The nanobody in this design covers a surface made mostly of loops on an FCP1 homology domain-containing protein from Flavobacteriaceae. One long loop supplies much of the site, mixing charged, polar and aromatic side chains, while nearby loops and a small part of a helix complete it.

Target sequence: MLILLDIDGVMVPAASWKRPEFENDGFPRFSRRAVFSLQKIISETGADILLTTSHKSSYSISEWKKIFSARGFQNLNIKRLNKNINNLNRREEIMKWVNKGNENSFVIIDDDKTLNNLPYNIKSKLVQPSATVGLNDELADSAIKILKSSERIAS

Starting nanobody: QVQLQESGGGLVQPGGSLRLSCAASGSTFGIINTGWYRQDPGKGRELVALIAPRGYTDYAGSVKGRFTISRDNAKNTVYLEMSSLKPEDTAVYYCNAQVRRSDGRLEDFWGQGTQVTVSS

Predicted complex (target, then binder):
Amino acid sequence: MLILLDIDGVMVPAASWKRPEFENDGFPRFSRRAVFSLQKIISETGADILLTTSHKSSYSISEWKKIFSARGFQNLNIKRLNKNINNLNRREEIMKWVNKGNENSFVIIDDDKTLNNLPYNIKSKLVQPSATVGLNDELADSAIKILKSSERIAS
Amino acid sequence: QVQLQESGGGLVQPGGSLRLSCAASGSTFGIINTGWYRQDPGKGRELVALIAPRGYTDYAGSVKGRFTISRDNAKNTVYLEMSSLKPEDTAVYYCNAQVRRSDGRLEDFWGQGTQVTVSS
């Protein structure tokens, strides 16, 4: 099970007129609601993280693990999308990953509006927060449902 | 202490482009982010974009996809590339650096501002 996870507008809600609060490691604080929500998804599904954020290539996997650990996520298996050298939009990046035939059980948690144009069979795996609110408990329940229904094996 | 000098403002037609520059001089030690804010007369300063030394970036929703913040570490300069400019982008643009002091407290340093006017 994989969570295709964005950070801006998901873990770090956009706030009109002000910058985010930064933690001592120089990365923004995650909202408490988003932390609790993501912890719930991981706890109930055991899903690993695949980072889709525009920041994905600015930090090593080791640095990402430290960033998440400092924010209440111990021992995560963290991967990331390839560097976006061709200036693809988010929909194009996700479809490129999907077209490689990687995982059968995944959820996309991302606020990006280009995802409104995903094909229906992929869009059904989308949990799209409002960028100003971020990930919440209701959206966490949707993500868990998507992950668990994708894992079902026909008898 | 850090000193910030902005340049690149001016008058541009709607749909046009501008590049703002913010050159940092003096002590740049302890900078945790550098960014651009804008202010209309009678209003408070609003975040436009920021960048942290390790590559974190953030944008106001109204400029996302049109503005790009970048950094040249060799020049201690942060740029704001502004494209598809609209009349509502008209403002005084200020460079800011947020600095962590040795005692852990945060302090803001501001440039003098540069006027951007988008008018037909």

All structures here are computed, and every effect on binding is a prediction rather than a measurement. Residues are numbered sequentially along each chain, not by an antibody scheme. Each mutant is made from the best design so far and compared with it.

## Asn33→Val

Predicted affinity rises with Asn33→Val, a mutation in the binder's CDR1. The asparagine rests against the ring of target Phe22, and the valine does the same with a purely hydrocarbon side chain. That probably suits an aromatic neighbor better, since covering a polar amide costs it favorable interactions with water. Elsewhere, binder Tyr37 loses its hydrogen bond to target Arg19, but the mutant still comes out ahead and Val33 is carried forward.

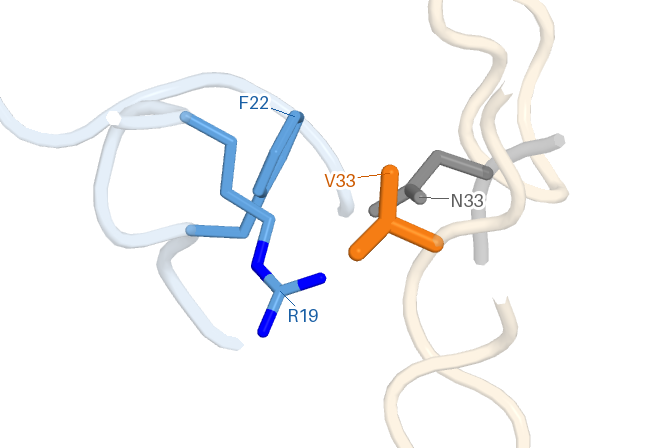
Binder Asn33→Val beside target Arg19 and Phe22, with the old side chain in gray, the new one in orange and the target's residues in blue. Only one of the repeated predictions is pictured each time, with dashes for its possible hydrogen bonds; only those that persist from model to model count as bonds in the text.

## Leu50→Gly

The CDR2 mutant Leu50→Gly scores far below the best design so far. The leucine only grazes target Arg19, Pro20 and Phe22, yet with glycine the calculation cannot place the nanobody reliably. Such light contacts do not explain so large a loss. Glycine removes the whole side chain and loosens the backbone, so the leucine may help support the binder's own surface. Leu50 stays.

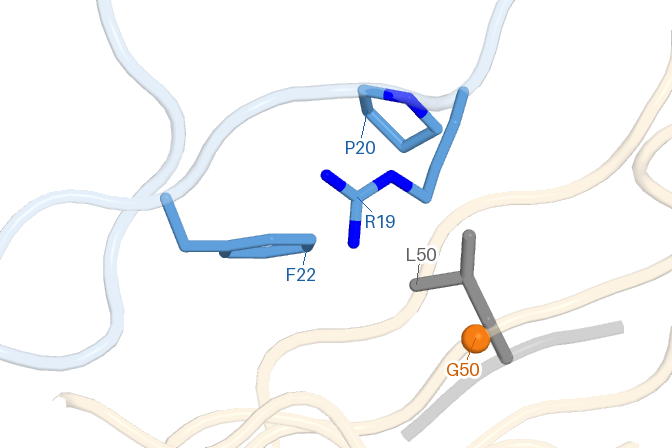
Leu50→Gly on the binder, shown with target Arg19, Pro20 and Phe22.

## Tyr56→His

With Tyr56→His, also in CDR2, the nanobody is predicted to bind much more weakly. The tyrosine lies among target Phe22, Phe27, Pro28 and His55 and forms a hydrogen bond to target Asp8. Histidine is also aromatic and can form hydrogen bonds, but it is shorter and more polar, and the mutant has no dependable bound structure. It probably cannot both fill this ring-lined space and reach the aspartate. The tyrosine is kept.

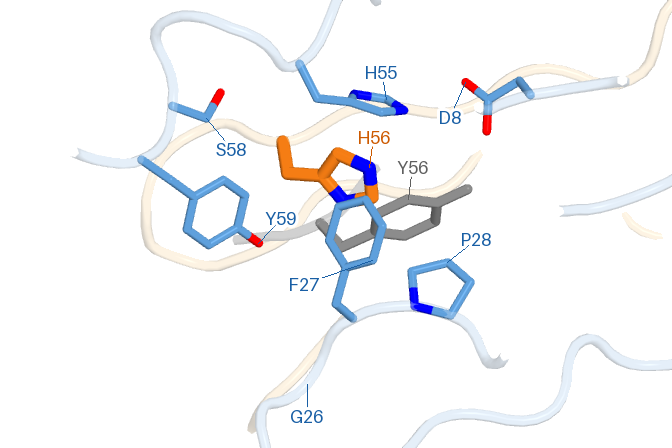
Binder Tyr56→His among target Asp8, Gly26, Phe27, Pro28, His55, Ser58 and Tyr59.

## Arg100→Ile

Arg100→Ile, in the binder's CDR3, is strongly disfavored by the calculation. The arginine makes only glancing contact with target Phe22, but the mutant's position on the target becomes uncertain, a result the contacts leave unexplained. One possibility is that a branched hydrophobic side chain suits this loop less well than a long, flexible, charged one. Arg100 remains.

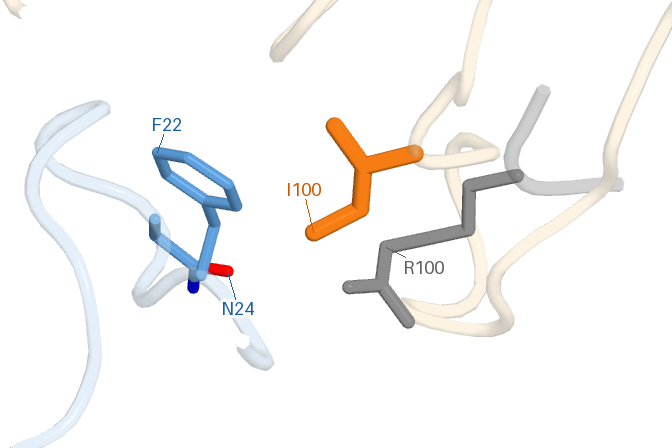
The binder's Arg100→Ile mutation near target Phe22 and Asn24.

## Arg54→Tyr and Tyr56→Asn

Changing CDR2 with both Arg54→Tyr and Tyr56→Asn makes predicted affinity fall sharply. Before the change, binder Arg54 leans on target Asp25 and hydrogen-bonds to its backbone, while Tyr56 sits among the target's rings. Afterward, no convincing complex emerges. Losing the large ring at position 56 is a plausible cause, given the histidine result, but the effects of the two mutations cannot be separated. Neither is kept.

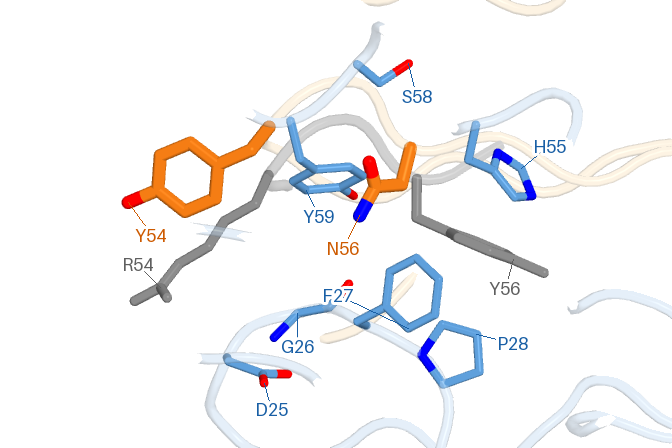
Binder Arg54→Tyr and Tyr56→Asn laid onto the earlier design's pose, with target residues including Asp25, Phe27, Pro28, His55 and Tyr59.

## Tyr56→Gly

Predicted affinity is far lower for Tyr56→Gly. Glycine has nothing to offer target Asp8 or to lay against target Phe22, Phe27, Pro28 and His55, and the modeled binding arrangement is unreliable. The missing side chain and a more flexible CDR2 backbone could both contribute. The design holds on to Tyr56.

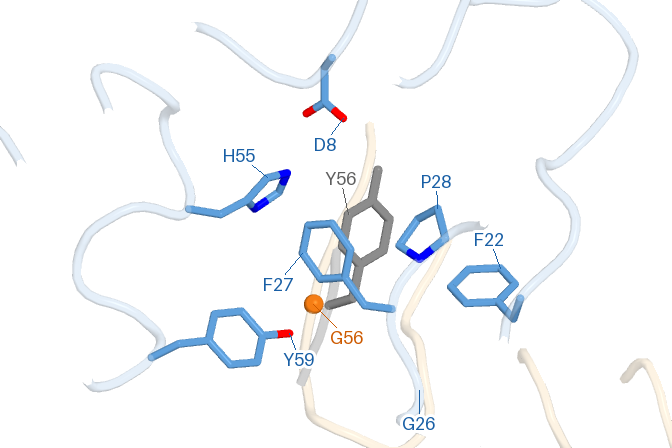
Binder Tyr56→Gly overlaid on the earlier design's pose, with target residues including Asp8, Phe22, Phe27, Pro28 and His55.

## Asn96→Ala

Asn96→Ala, at the base of the binder's CDR3, scores far below the best design so far. The asparagine forms a hydrogen bond with target Arg19, whose charged tip is rich in hydrogen bond donors. Alanine's methyl group cannot accept such a bond, and the calculation finds no clear placement for the mutant. This suggests that a well-positioned polar partner for Arg19 matters, and Asn96 is retained.

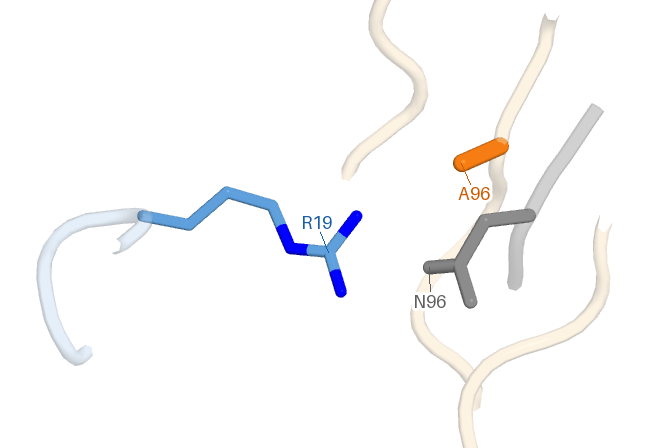
Binder Asn96→Ala next to target Arg19.

## Asp108→Pro

The calculation strongly disfavors Asp108→Pro, near the other end of CDR3. The aspartate forms a salt bridge with the same target Arg19, whereas the proline mutant yields no trustworthy complex. Proline removes the negative charge and also restricts the backbone, so either the lost pairing or a distorted loop could be responsible. Asp108 stays in place.

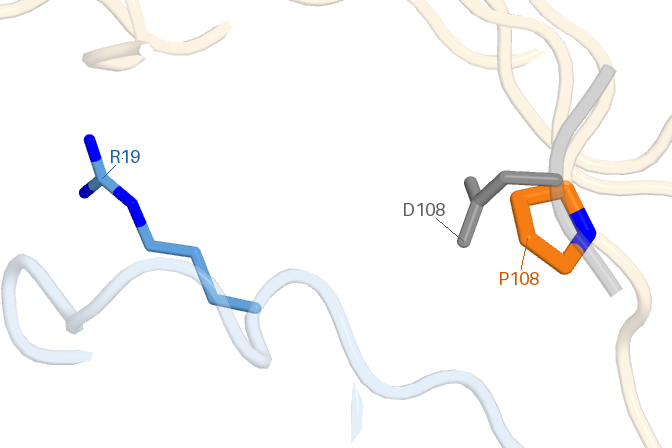
Asp108→Pro on the binder, drawn with target Arg19.

## Asp58→Met

The CDR2 mutant Asp58→Met is predicted to bind more tightly. The binder's aspartate sits close to target Asp8, putting negative charge beside negative charge. Methionine is neutral, and its flexible, nonpolar side chain settles against target Ala14 and Pro20. The gain probably reflects relief from repulsion, new hydrophobic contact, or both. Met58 joins Val33 in the best design so far.

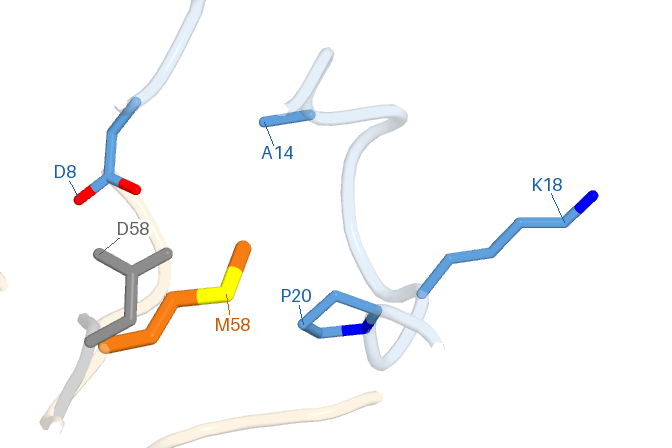
Binder Asp58→Met with target Asp8, Ala14, Lys18 and Pro20.

## Arg100→Thr

Predicted affinity falls with Arg100→Thr. In the best design so far, this CDR3 arginine brushes target Phe22 and Asn24, while the shorter threonine keeps no consistent contact with the target. Threonine and isoleucine both branch close to the backbone and lack a charge, so reach, flexibility or charge may count here, although the lost contacts are faint. The mutation is dropped.

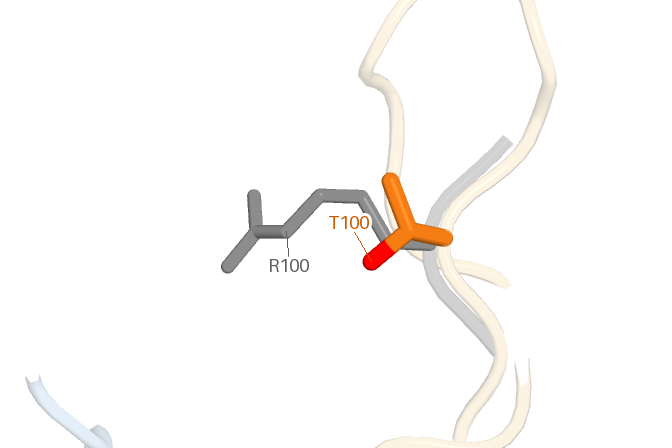
Binder Arg100→Thr, with the old binder laid onto the new pose and no target residue near enough to draw.

## Tyr56→Ile

The Tyr56→Ile mutant is predicted to bind more weakly. Isoleucine touches target His55 and Tyr59, but it gives up the tyrosine's contacts with Phe22, Phe27 and Pro28, its hydrogen bond to Asp8 and a backbone hydrogen bond to Tyr59.

Its neighbors pick up some contacts: binder Leu50 meets target Pro20, and binder Arg54 lies against target Tyr59 and hydrogen-bonds to the backbone of target Ser58. These apparently do not compensate. Hydrophobic bulk alone seems a poor substitute for a long aromatic side chain with a polar tip, and Tyr56 stays.

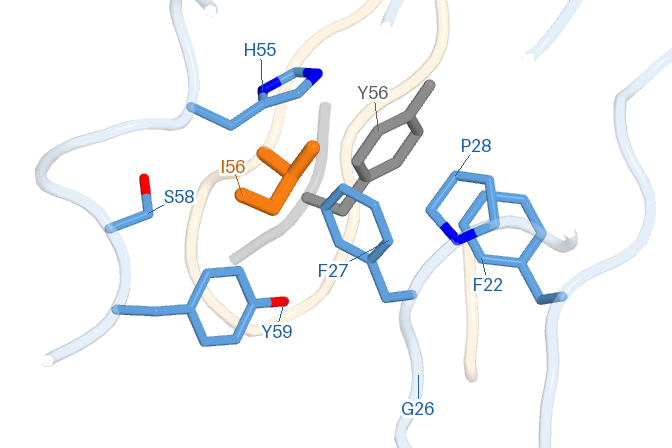
Binder Tyr56→Ile with target residues including Phe22, Phe27, Pro28, His55, Ser58 and Tyr59.

## Asp108→Glu

With Asp108→Glu in CDR3, predicted affinity is much lower. Glutamate preserves the salt bridge to target Arg19, and binder Tyr37 even regains its hydrogen bond to that arginine, so the contacts do not account for the loss. The extra methylene group may make the arrangement more strained. Taken with the proline result, this points to a need for aspartate's geometry as well as its charge. Asp108 is kept.

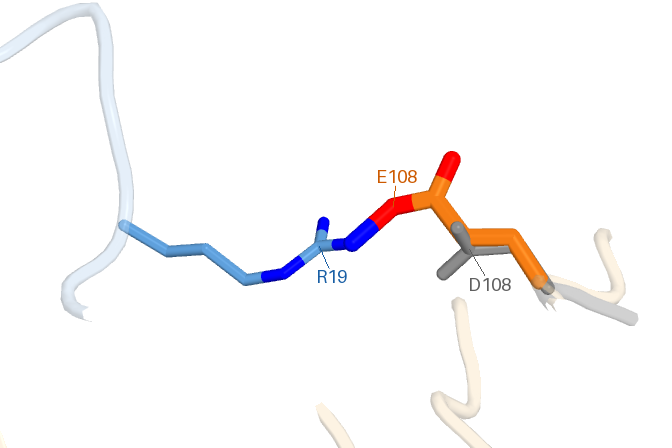
The binder's Asp108→Glu mutation beside target Arg19.

## Pro53→Ser and Leu106→Arg

A mutant combining Pro53→Ser in CDR2 with Leu106→Arg in CDR3 scores above the best design so far. Neither original residue has lasting contact with the target. The new serine just reaches target Gly26, while the arginine hydrogen-bonds to the backbone of target Phe22 and to target Asn24.

A long side chain tipped with donors is well suited to reaching the polar groups of a loop. That makes Arg106 the more visible change, but serine could also help by relaxing CDR2, and neither is tested alone. Both are carried forward.

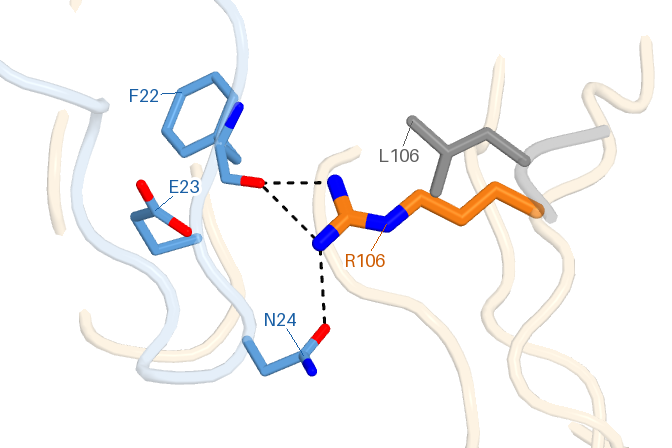
Binder Leu106→Arg alongside target Phe22, Glu23 and Asn24.

## Arg54→Leu

Predicted affinity rises sharply with Arg54→Leu in CDR2. At this stage the arginine forms a salt bridge with target Glu63 and a backbone hydrogen bond with target Tyr59. Leucine keeps the backbone bond and trades the salt bridge for a seat against target Gly26, Phe27, Tyr59 and Ile67.

This patch is largely nonpolar, and covering it is probably worth more than the charge pair, since salt bridges at a protein surface must compete with water. Leu54 becomes part of the best design so far.

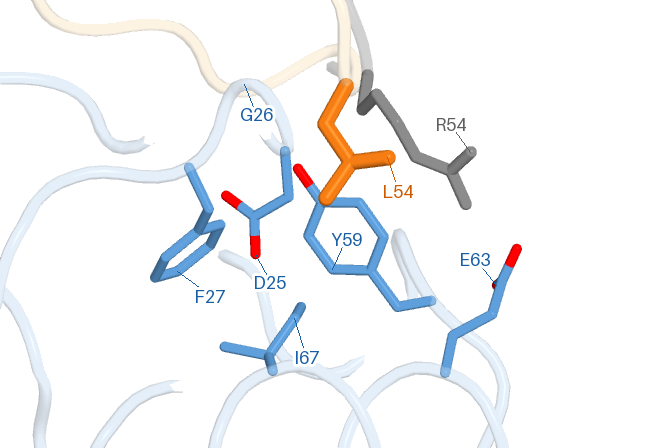
Binder Arg54→Leu among target Asp25, Gly26, Phe27, Tyr59, Glu63 and Ile67.

## Leu54→Gln and Asn96→Asp

Together, Leu54→Gln in CDR2 and Asn96→Asp in CDR3 are heavily disfavored by the calculation. Glutamine holds on to target Gly26 but loses Phe27, Tyr59 and Ile67, along with the backbone hydrogen bond. Aspartate turns the hydrogen bond with target Arg19 into a salt bridge, and binder Ile32 loses touch with target Phe22.

Uncovering the nonpolar patch is a likely cost. However, Asp96 also adds negative charge around an arginine already paired with binder Asp108, so either mutation may contribute. Both are discarded.

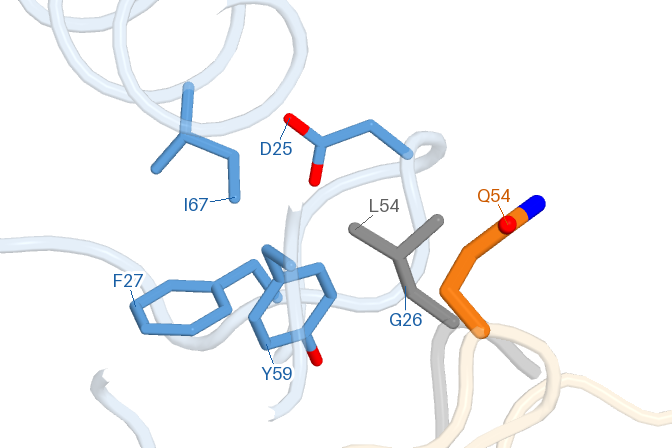
Leu54→Gln on the binder, with target Asp25, Gly26, Phe27, Tyr59 and Ile67.

## Ile32→Phe and Arg100→Lys

Pairing Ile32→Phe in CDR1 with Arg100→Lys in CDR3 lowers predicted affinity. Phenylalanine keeps the isoleucine's contact with target Phe22 and extends to target Asn24 and Gly26. Lysine hydrogen-bonds to the backbone of Asn24, a residue the arginine rests against, and binder Leu47 gains a backbone-to-backbone hydrogen bond with target Trp17.

The interface looks richer, so the contacts do not explain the decline, and it cannot be assigned to either mutation. Ile32 and Arg100 stay.

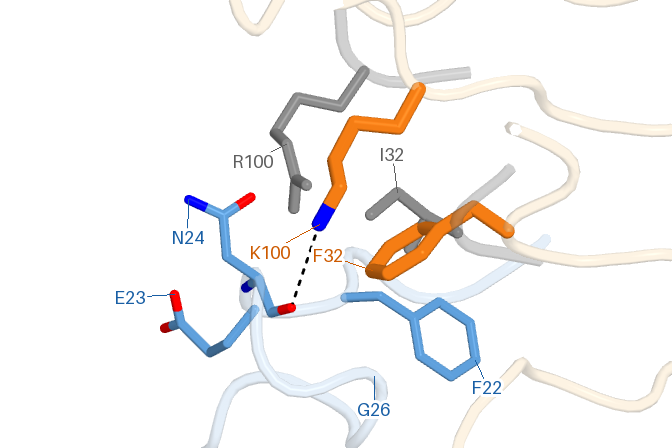
Binder Ile32→Phe and Arg100→Lys with target Phe22, Glu23, Asn24 and Gly26.

## What this target wants from a binder

The best design overall carries Asn33→Val, Pro53→Ser, Arg54→Leu, Asp58→Met and Leu106→Arg. It scores far above the starting nanobody, and its interface is modeled with confidence.

Final nanobody: QVQLQESGGGLVQPGGSLRLSCAASGSTFGIIVTGWYRQDPGKGRELVALIASLGYTMYAGSVKGRFTISRDNAKNTVYLEMSSLKPEDTAVYYCNAQVRRSDGRREDFWGQGTQVTVSS

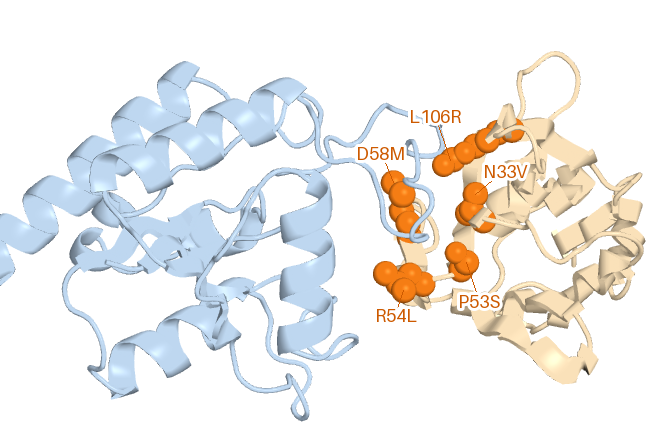
The whole final complex, with the target in pale blue, the binder in pale orange and the side chains that differ from the start as orange spheres.

The predictions favor a largely nonpolar face built from CDR1 and CDR2. Binder Tyr56 is central, laying its ring among target Phe22, Phe27, Pro28 and His55 while hydrogen-bonding to target Asp8. Leucine at binder position 54 covers the patch around target Phe27, Tyr59 and Ile67. The binder's aliphatic Ile32, Val33, Leu50 and Ala52 gather around target Phe22, and its neutral Met58 rests on target Pro20.

In CDR3, they favor precisely placed polar side chains. Target Arg19 takes a hydrogen bond from binder Asn96 and a salt bridge from Asp108, with binder Gln98 alongside. Arginine is the preferred residue among those tried at binder position 100, next to target Asn24. Binder Arg106, favored together with Ser53, hydrogen-bonds to the same stretch of loop.

The calculations argue against a negative charge at binder position 58 near target Asp8, smaller side chains at 50, 56 or 100, and changes to the polar partners of target Arg19, even one as conservative as aspartate to glutamate. Extra contacts alone do not guarantee higher predicted affinity: the favored side chains appear to match their part of the target in both shape and chemistry.